This site asks a binder to cover exposed hydrophobic side chains while also satisfying polar loop residues and helices that carry both positive and negative charges. Burying a greasy patch can pay, but burying its polar neighbors without partners has a cost. The target is a conserved protein from Alphaproteobacteria, and the binder is an antibody Fv with a heavy chain (HC) and a light chain (LC).

Target sequence: MDGHLKETEFQDAGLTAQSIVGEVMRRHPATLPVFLRRHMHCPGCPMAPFMTLAEAAENYRTDLGALLAELNAACR

Starting design: VH: EVQLQQSGPELVKPGASVKMSCKASGYTFTDYFMNWVKQSHGKSLEWIGRIVPKAGATFYNQKFKGKATLTVDKSSRTAHMELRSLTSADSALYFCVRQGIRYEDYGTYWGQGTTVTVSS VL: DILLTQSPAILSVSPGERVSFSCRASQSVNNELHWYQQRTNGSPRLVIKYASTLASGIPSRFSGSGSGTDFTLSINSVESEDIADYYCQQLYSATHTFGGGTKLEIK

Here is the predicted structure of the unmutated complex.
């Protein structure tokens, strides 16, 4: 139950505030420039596997709505 | 099947500390985060924080920093929460709640709750 | 913190009636809003995720709508087993918050 079907549903549903930064970059390398342009030093950050996009946006004081929109566009 | 089994009710005196547990089964413990939620007297719900079992990293609601401490024991697949310097305001029902890492899954699985009663 | 205001505090309806629960956020949470059912002495049970997606195992009489700041949970034909408290939760901010709840009573 927790295998392929859930991963497919995650990929189909797009990225959300609760998406994990490290998983976003691992699954979608095209998102790396989005983080860098916003001065978010998520590439190479040891906390990236553990932080949600909401937590990262708060840490780096960036607009979460705009971040989500750019990240989802990069995944298309 | 996924289960979160919480420790039994606690009756404690003001000023003391209490440590409760949430034992996970039916899934790979380190593949998920564990969250804690307080349900107060008027049934209001407050997020306390979460812990990353794989690394022990924690993220707290600012309101609960200094009050709650989250830990895990990976070998027993158990998350713990300690509440310190108890007052009557800490009397509540406390839940653990699983959160997904690889796929977004928050709030599907809750423990049964641990009641804490702080008597003066 | 993002404040979620649920209204009314109590809904009292007859079996078979349609009922709607309101949740309003103090700022936009996009669609990052969940609805929970909590029966007496029970744990919260996820009903709707991301504003409008029915959670697994939840009857189709439940539905959710809204985005931004205004959200609605609806039950199109209330049954006696739906007697419970209902809570909204936003997951948009790093600090998650819940609404104060609405109690559903059946006449």
């Amino acid at each position: 139950m927790d295998g392929h079907l859930k991963e497919t549903e995650f990929q189909d549903a797009g990225l959300t505030a609760q998406s994990i930064v490290g998983e976003v970059m691992r699954r979608h390398p095209a998102t790396l420039p989005v983080f860098l342009r916003r001065h978010m030093h998520c590439p190479g950050c040891p906390m990236a596997p553990f932080m949600t996009l909401a937590e990262a946006a708060e840490n780096y004081r960036t607009d979460l709505g705009a971040l989500l929109a750019e990240l989802n566009a990069a995944c298309r | 099947e996924v289960q979160l089994q919480q420790s039994g009710p606690e009756l404690v005196k003001p000023g003391a500390s209490v440590k409760m547990s949430c034992k996970a089964s039916g899934y790979t413990f380190t593949d998920y985060f564990m969250n804690w939620v307080k349900q107060s007297h008027g049934k209001s719900l407050e997020w306390i924080g979460r812990i990353v079992p794989k690394a022990g990293a924690t993220f707290y609601n600012q309101k609960f920093k200094g009050k709650a401490t989250l830990t895990v024991d990976k070998s027993s697949r158990t998350a713990h929460m300690e509440l310190r310097s108890l007052t009557s305001a800490d009397s509540a029902l406390y839940f653990c709640v699983r959160q997904g890492i690889r796929y977004e899954d928050y709030g599907t699985y809750w423990g049964q709750g641990t009641t804490v009663t702080v008597s003066s | 913190d993002i404040l979620l205001t649920q209204s009314p505090a109590i809904l009292s309806v007859s079996p078979g009636e349609r009922v709607s629960f309101s949740c309003r956020a103090s700022q936009s949470v996009n669609n990052e809003l969940h609805w929970y059912q909590q029966r007496t002495n029970g744990s919260p049970r996820l009903v709707i995720k991301y504003a409008s997606t029915l959670a697994s195992g939840i009857p189709s009489r439940f539905s959710g709508s809204g985005s931004g700041t205004d959200f609605t949970l609806s039950i199109n034909s209330v049954e006696s087993e739906d007697i419970a408290d209902y809570y909204c939760q936003q997951l948009y901010s790093a600090t998650h918050t819940f609404g104060g709840g609405t109690k559903l009573e059946i006449k």

All structures and binding effects here are computed, not measured, and may be mistaken. Numbering runs sequentially along each chain. Residues marked HC or LC belong to the antibody, and unmarked ones to the target. Each round edits the current lead, initially the starting design, and is compared with it.

## Round 1

What happens with HC Arg50 to Asn, HC Asp105 to Tyr and LC Tyr92 to His?

Result: The combination is predicted to be very damaging, and the lead stands. In the lead, HC Arg50 in CDR-H2 forms a salt bridge with Glu55 and hydrogen-bonds to the Phe50 backbone. LC Tyr92 in CDR-L3 rests against Leu64 and bonds to the Gly65 backbone, while HC Asp105 has no regular partner. The variant cannot be placed reliably, but the shorter replacements probably fall short of those polar partners.

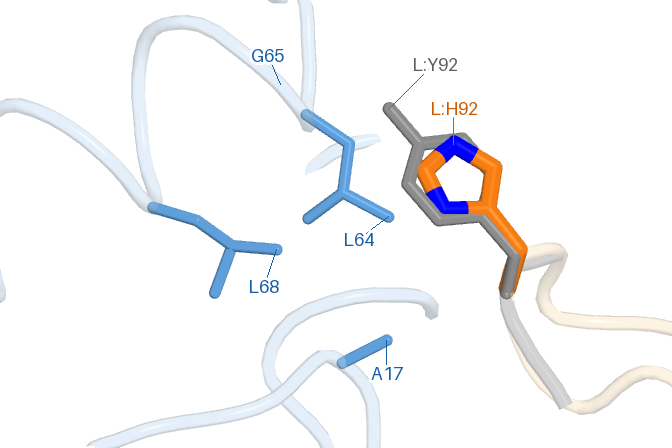
LC Tyr92 to His near Leu64 and Gly65, with the old side chain gray, the new one orange and target residues blue. Here and below, any dashes link polar atoms that lie close in one sampled model; the text counts only contacts that most of the models share.

## Round 2

How does the design respond to HC Ile101 to Leu and HC Asp105 to Thr, both in CDR-H3?

Result: The pair is predicted to be harmless but brings no gain, so it is not kept. HC Ile101 sits against Ile20, whereas leucine only grazes Ile20 and Glu23. HC Thr105 remains without a partner, and HC Glu104 loses its hold on Thr16. These contacts seem to have some slack.

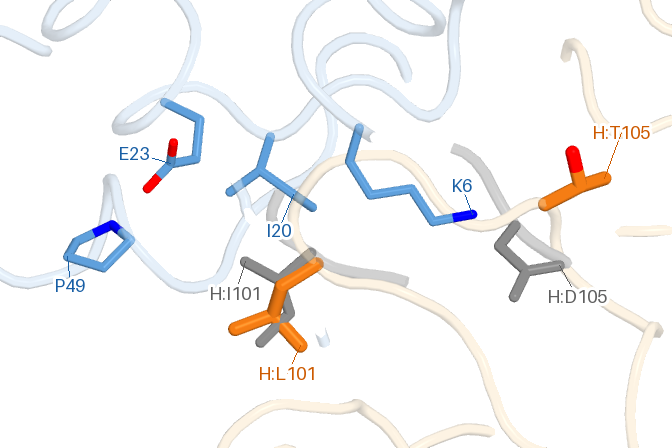
HC Ile101 to Leu and HC Asp105 to Thr, with Ile20 and Glu23.

## Round 3

What follows from HC Arg50 to Leu, LC Tyr50 to Gln and LC His96 to Tyr?

Result: This is a large predicted loss, with no dependable placement, and is discarded. Leucine cannot supply the salt bridge or side-chain hydrogen bond of HC Arg50. The other edits remove the LC Tyr50 ring from Thr16 and replace LC His96, a hydrogen-bond partner of Gln18. Any of them could contribute.

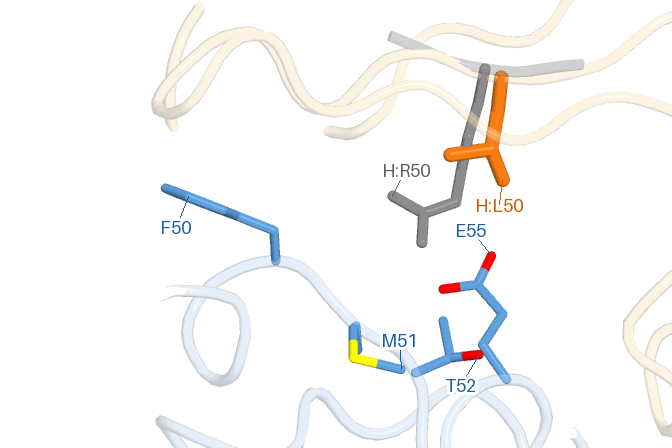
HC Arg50 to Leu, with Phe50 and Glu55.

## Round 4

How do HC Phe33 to Ile, HC Arg102 to Leu and HC Asp105 to Ser fare?

Result: The set is predicted to be advantageous and becomes the current lead. HC Arg102 sat near the like charges of Arg26 and Arg27. Leucine instead nestles against Leu15, Glu23, Val24 and Arg27, and its backbone bonds to Ser19. Relief of repulsion is a plausible reason, though no edit is isolated.

HC Ile33 in CDR-H1 keeps Ile20 but gives up Phe50, and HC Ser105 has no lasting contact. As the pose shifts, HC Ile101 gains a backbone bond with Ile20, while HC Phe59 leaves Met47, Phe50 and Met51.

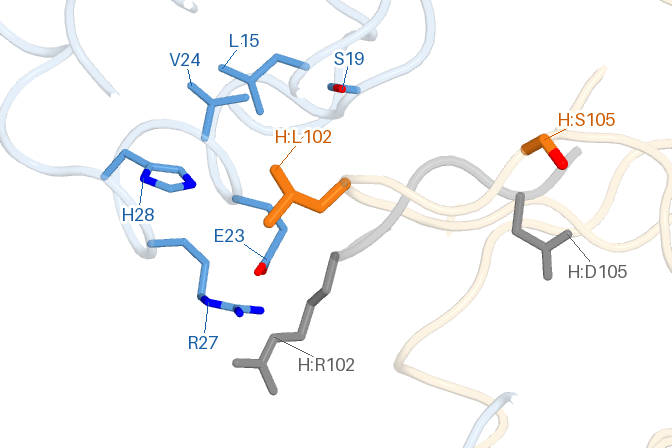
HC Arg102 to Leu and HC Asp105 to Ser, with Leu15, Glu23, Val24 and Arg27.

## Round 5

What is the effect of HC Asp31 to Ile and HC Arg98 to Lys?

Result: The pair is computed to be strongly unfavorable and is dropped. The variant has no trustworthy pose, yet neither original residue consistently touches the target, so contacts do not explain this. These CDR-H1 and CDR-H3 residues may support loop shape.

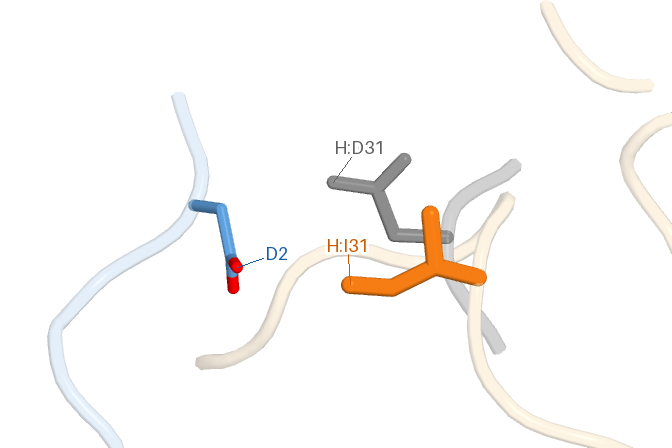
HC Asp31 to Ile, with Asp2.

## Round 6

What comes of HC Val52 to Tyr and HC Tyr103 to Lys?

Result: The variant outperforms the current lead in silico and replaces it. HC Val52 touched only Phe50, while the larger tyrosine reaches Ile20 too, plausibly covering more hydrophobic surface. HC Tyr103 lay against Phe10, Gly14 and Leu15 and hydrogen-bonded to His28. Lysine instead lies along Gly14 and Thr16, in a loop whose acidic Asp12 may welcome it. The credit cannot be divided.

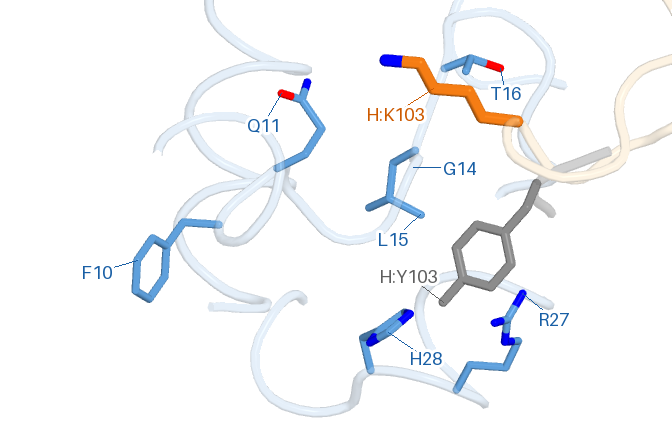
HC Tyr103 to Lys, with Phe10, Gly14, Thr16 and His28.

## Round 7

Where do HC Leu102 to Tyr and LC His96 to Leu leave the design?

Result: They are predicted to be tolerated, without advantage, and are not carried forward. HC Leu102 now contacts just Arg27. Tyrosine adds Leu15 and His28, with hydrogen bonds to His28 and the Ser19 backbone contact coming from its own main chain. LC Leu96 loses the histidine's bond to Gln18 and only brushes it, though the LC Ser93 backbone picks up a bond there. Gains and losses may cancel.

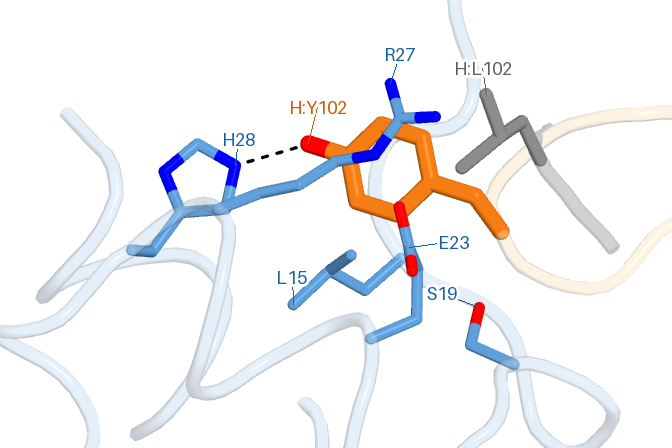
HC Leu102 to Tyr, with Leu15, Ser19, Arg27 and His28.

## Round 8

What happens with HC Tyr52 to Phe, HC Phe59 to Ile and LC His96 to Asp?

Result: The set is predicted to be very harmful and is rejected. No reliable complex emerges. HC position 52 keeps a ring for Ile20 and Phe50 but loses its hydroxyl, and HC position 59 loses the ring lying against Glu55. Aspartate brings a charge beside Gln18 that may be costly to bury, although the cause remains open.

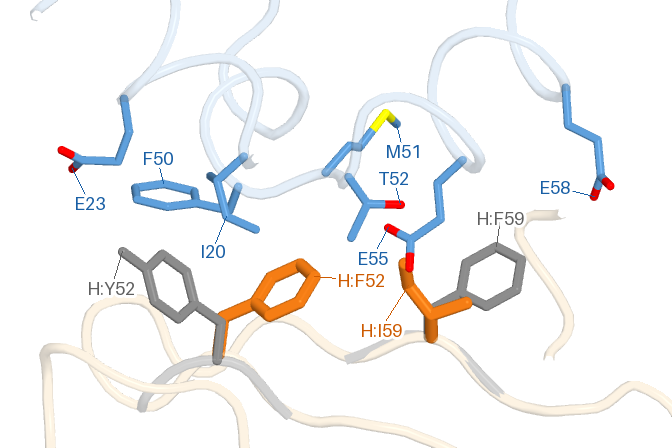
HC Tyr52 to Phe and HC Phe59 to Ile, with Ile20, Phe50 and Glu55.

## Round 9

How do HC Ile101 to Leu, LC Tyr92 to Asp and LC Ala94 to Tyr perform?

Result: They underperform badly in silico, leaving the pose unresolved and the lead unchanged. HC Leu101 was tolerated in an earlier background, so suspicion falls on the LC edits. Aspartate is a poor substitute for a ring against Leu64, and tyrosine may crowd the spot where LC Ala94 meets Glu55 and Glu58.

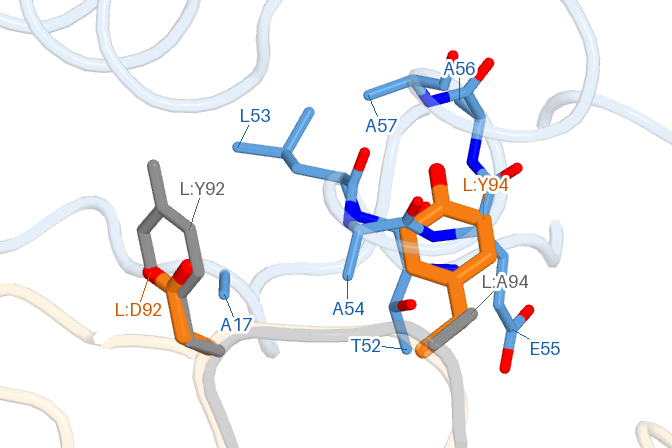
LC Ala94 to Tyr and LC Tyr92 to Asp, with Ala17, Ala54 and Glu55.

## Round 10

What do HC Ile33 to Leu, HC Gly107 to Asn and LC Leu91 to Arg do?

Result: Together they give a predicted gain and form the new lead. HC Leu33 still meets Ile20, and HC position 107 stays out of regular contact. LC Arg91, like the leucine, lies against Gln18 and bonds to it through its backbone. HC Gln99, a hydrogen-bond partner of Gln18, now presses against it as well. A snugger fit there is possible, but such similar contacts explain little.

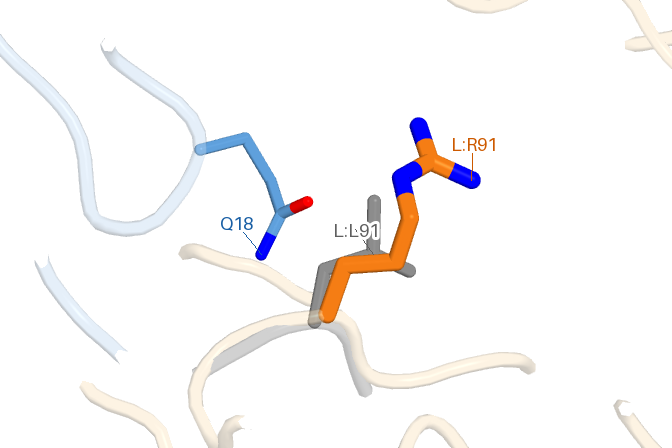
LC Leu91 to Arg, with Gln18.

## Round 11

What follows from HC Tyr52 to Ser, HC Ile101 to Tyr and LC Arg91 to Ser?

Result: The combination is computed to be unfavorable and is not adopted. HC Ser52 loses Ile20 and scarcely reaches Phe50, although HC Lys54 gains contact with that ring. HC Tyr101 retains Ile20 and Glu23 and adds a backbone bond with Ser19. LC Ser91 keeps its Gln18 contacts, but HC Gln99 loosens against Gln18 and HC Lys103 leaves Gly14. Reduced hydrophobic cover is one likely cost.

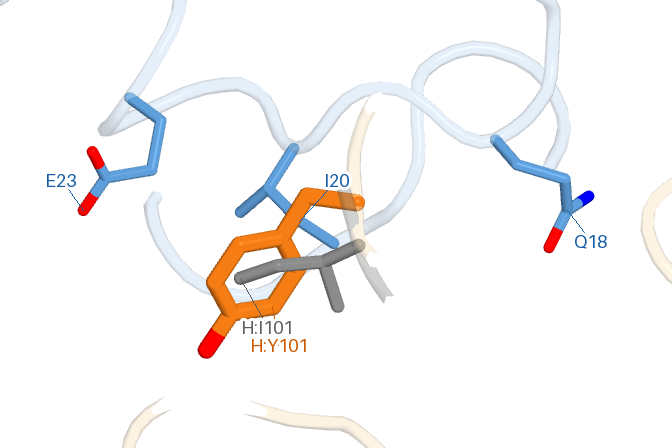
HC Ile101 to Tyr, with Gln18, Ile20 and Glu23.

## Round 12

How does the design respond to HC Phe59 to Leu, LC Glu32 to Asp and LC Tyr92 to Ile?

Result: A large loss is predicted, so the lead stays. HC Leu59 still touches Glu55. LC Glu32 in CDR-L1 lay against Thr16 and Ala17 and bonded to the Ala17 backbone, but the shorter aspartate hardly reaches Ala17. LC Ile92 keeps Leu64 without the bond to Gly65. The pose moves, taking HC Ile101 from Ile20 toward Thr16, Gln18 and Ser19, and HC Leu102 off Arg27. The lost hydrogen bonds may have held the antibody in register.

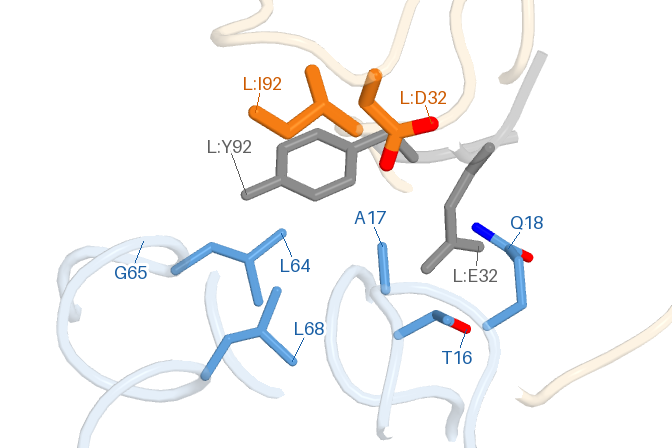
LC Tyr92 to Ile and LC Glu32 to Asp, with Thr16, Ala17, Leu64 and Gly65.

## Round 13

What is the effect of HC Leu33 to Gly, HC Tyr52 to Phe and HC Ile101 to Tyr?

Result: The trio is predicted to be highly damaging and is set aside. All of the original residues touch Ile20, and the variant finds no convincing placement. Glycine probably leaves a gap that the rings cannot fill, though they may do harm themselves.

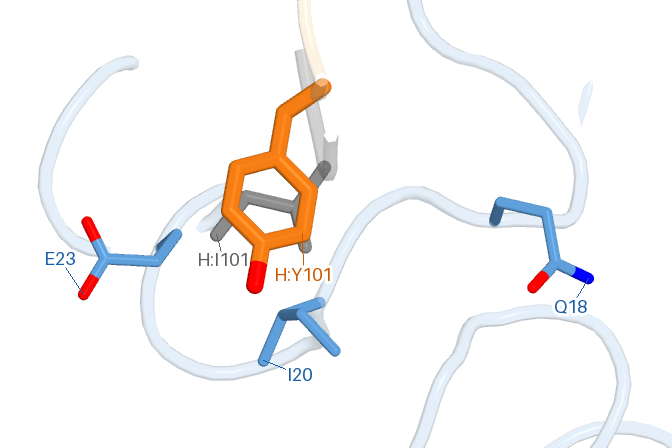
HC Ile101 to Tyr, with Gln18, Ile20 and Glu23.

## Round 14

What comes of HC Leu33 to Gly, HC Arg50 to Val and LC Ser93 to Asp?

Result: The variant falls far below the current lead in silico and is dropped. Its pose is uncertain, but glycine offers Ile20 no side chain, and valine cannot pair with Glu55. LC Ser93 only skims Gln18 and Ala54, and aspartate there would add charge near an acidic helix.

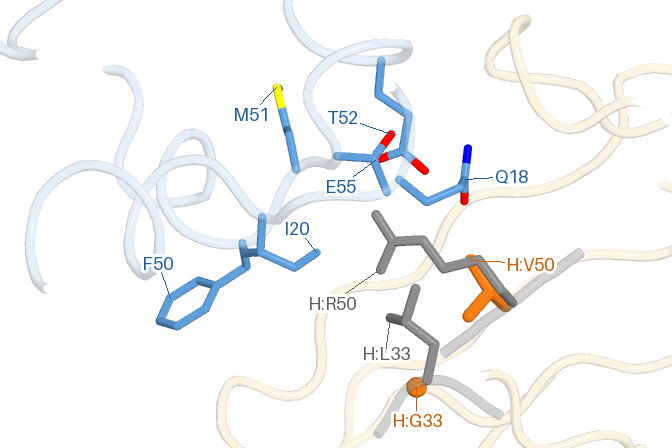
HC Arg50 to Val and HC Leu33 to Gly, with Ile20, Phe50 and Glu55.

## Round 15

How do HC Tyr52 to Leu, HC Ile101 to Met and HC Leu102 to Gly fare?

Result: These edits are computed to be very unfavorable and are not kept. With no credible pose, the reasons are inferred. Leucine may not span Ile20 and Phe50, methionine is more flexible against Ile20 and Glu23, and glycine removes the side chain touching Arg27.

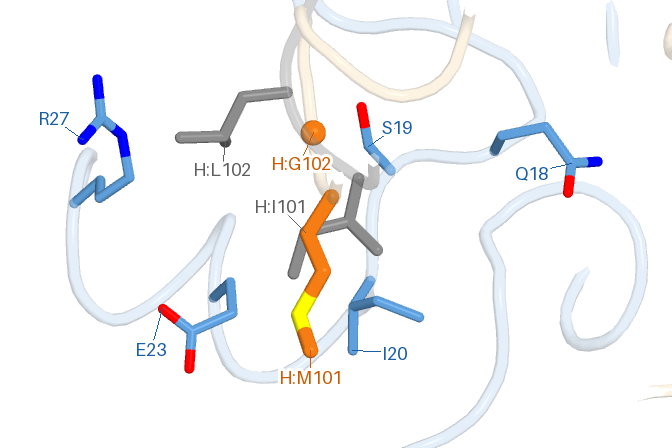
HC Leu102 to Gly and HC Ile101 to Met, with Ile20, Glu23 and Arg27.

## The best design

The lead from round 10 is the best overall, with a confidently modelled interface and a large predicted gain over the start. It carries HC Leu33, Tyr52, Leu102, Lys103, Ser105 and Asn107, plus LC Arg91. In its model, HC Lys103 forms a salt bridge with Asp12, and HC Lys54 forms one with Glu23 despite lying near Arg26.

Final design: VH: EVQLQQSGPELVKPGASVKMSCKASGYTFTDYLMNWVKQSHGKSLEWIGRIYPKAGATFYNQKFKGKATLTVDKSSRTAHMELRSLTSADSALYFCVRQGILKESYNTYWGQGTTVTVSS VL: DILLTQSPAILSVSPGERVSFSCRASQSVNNELHWYQQRTNGSPRLVIKYASTLASGIPSRFSGSGSGTDFTLSINSVESEDIADYYCQQRYSATHTFGGGTKLEIK

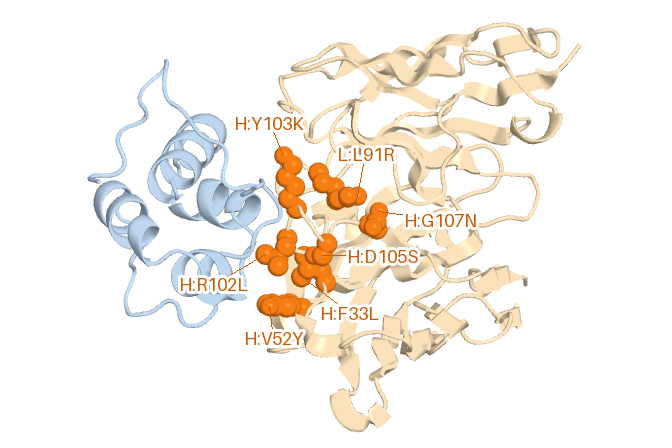
The whole final complex, with the target pale blue, the binder pale orange and side chains that differ from the start as orange spheres.

## What this target wants

The predictions favor hydrophobic cover for Ile20 and Phe50, supplied by HC Leu33, Tyr52 and Ile101. They also favor an uncharged leucine or tyrosine at HC position 102 beside Arg27, and lysine at HC position 103 suits the Asp12 loop.

Around that cover, the preferred designs keep side chains long enough to reach polar partners: HC Arg50 for Glu55 and the Phe50 backbone, LC Glu32 for the Ala17 backbone, and LC Tyr92 for the Gly65 backbone. Gln18 is held by HC Gln99, LC His96 and the backbone of LC Arg91.

The predictions argue against shortening those polar links, glycine at HC positions 33 or 102, aspartate in CDR-L3, and bulk at LC position 94. Even conservative changes, such as phenylalanine for HC Tyr52, and changes to residues outside the interface call for care. Because every round combined edits, these preferences are inferences about individual positions.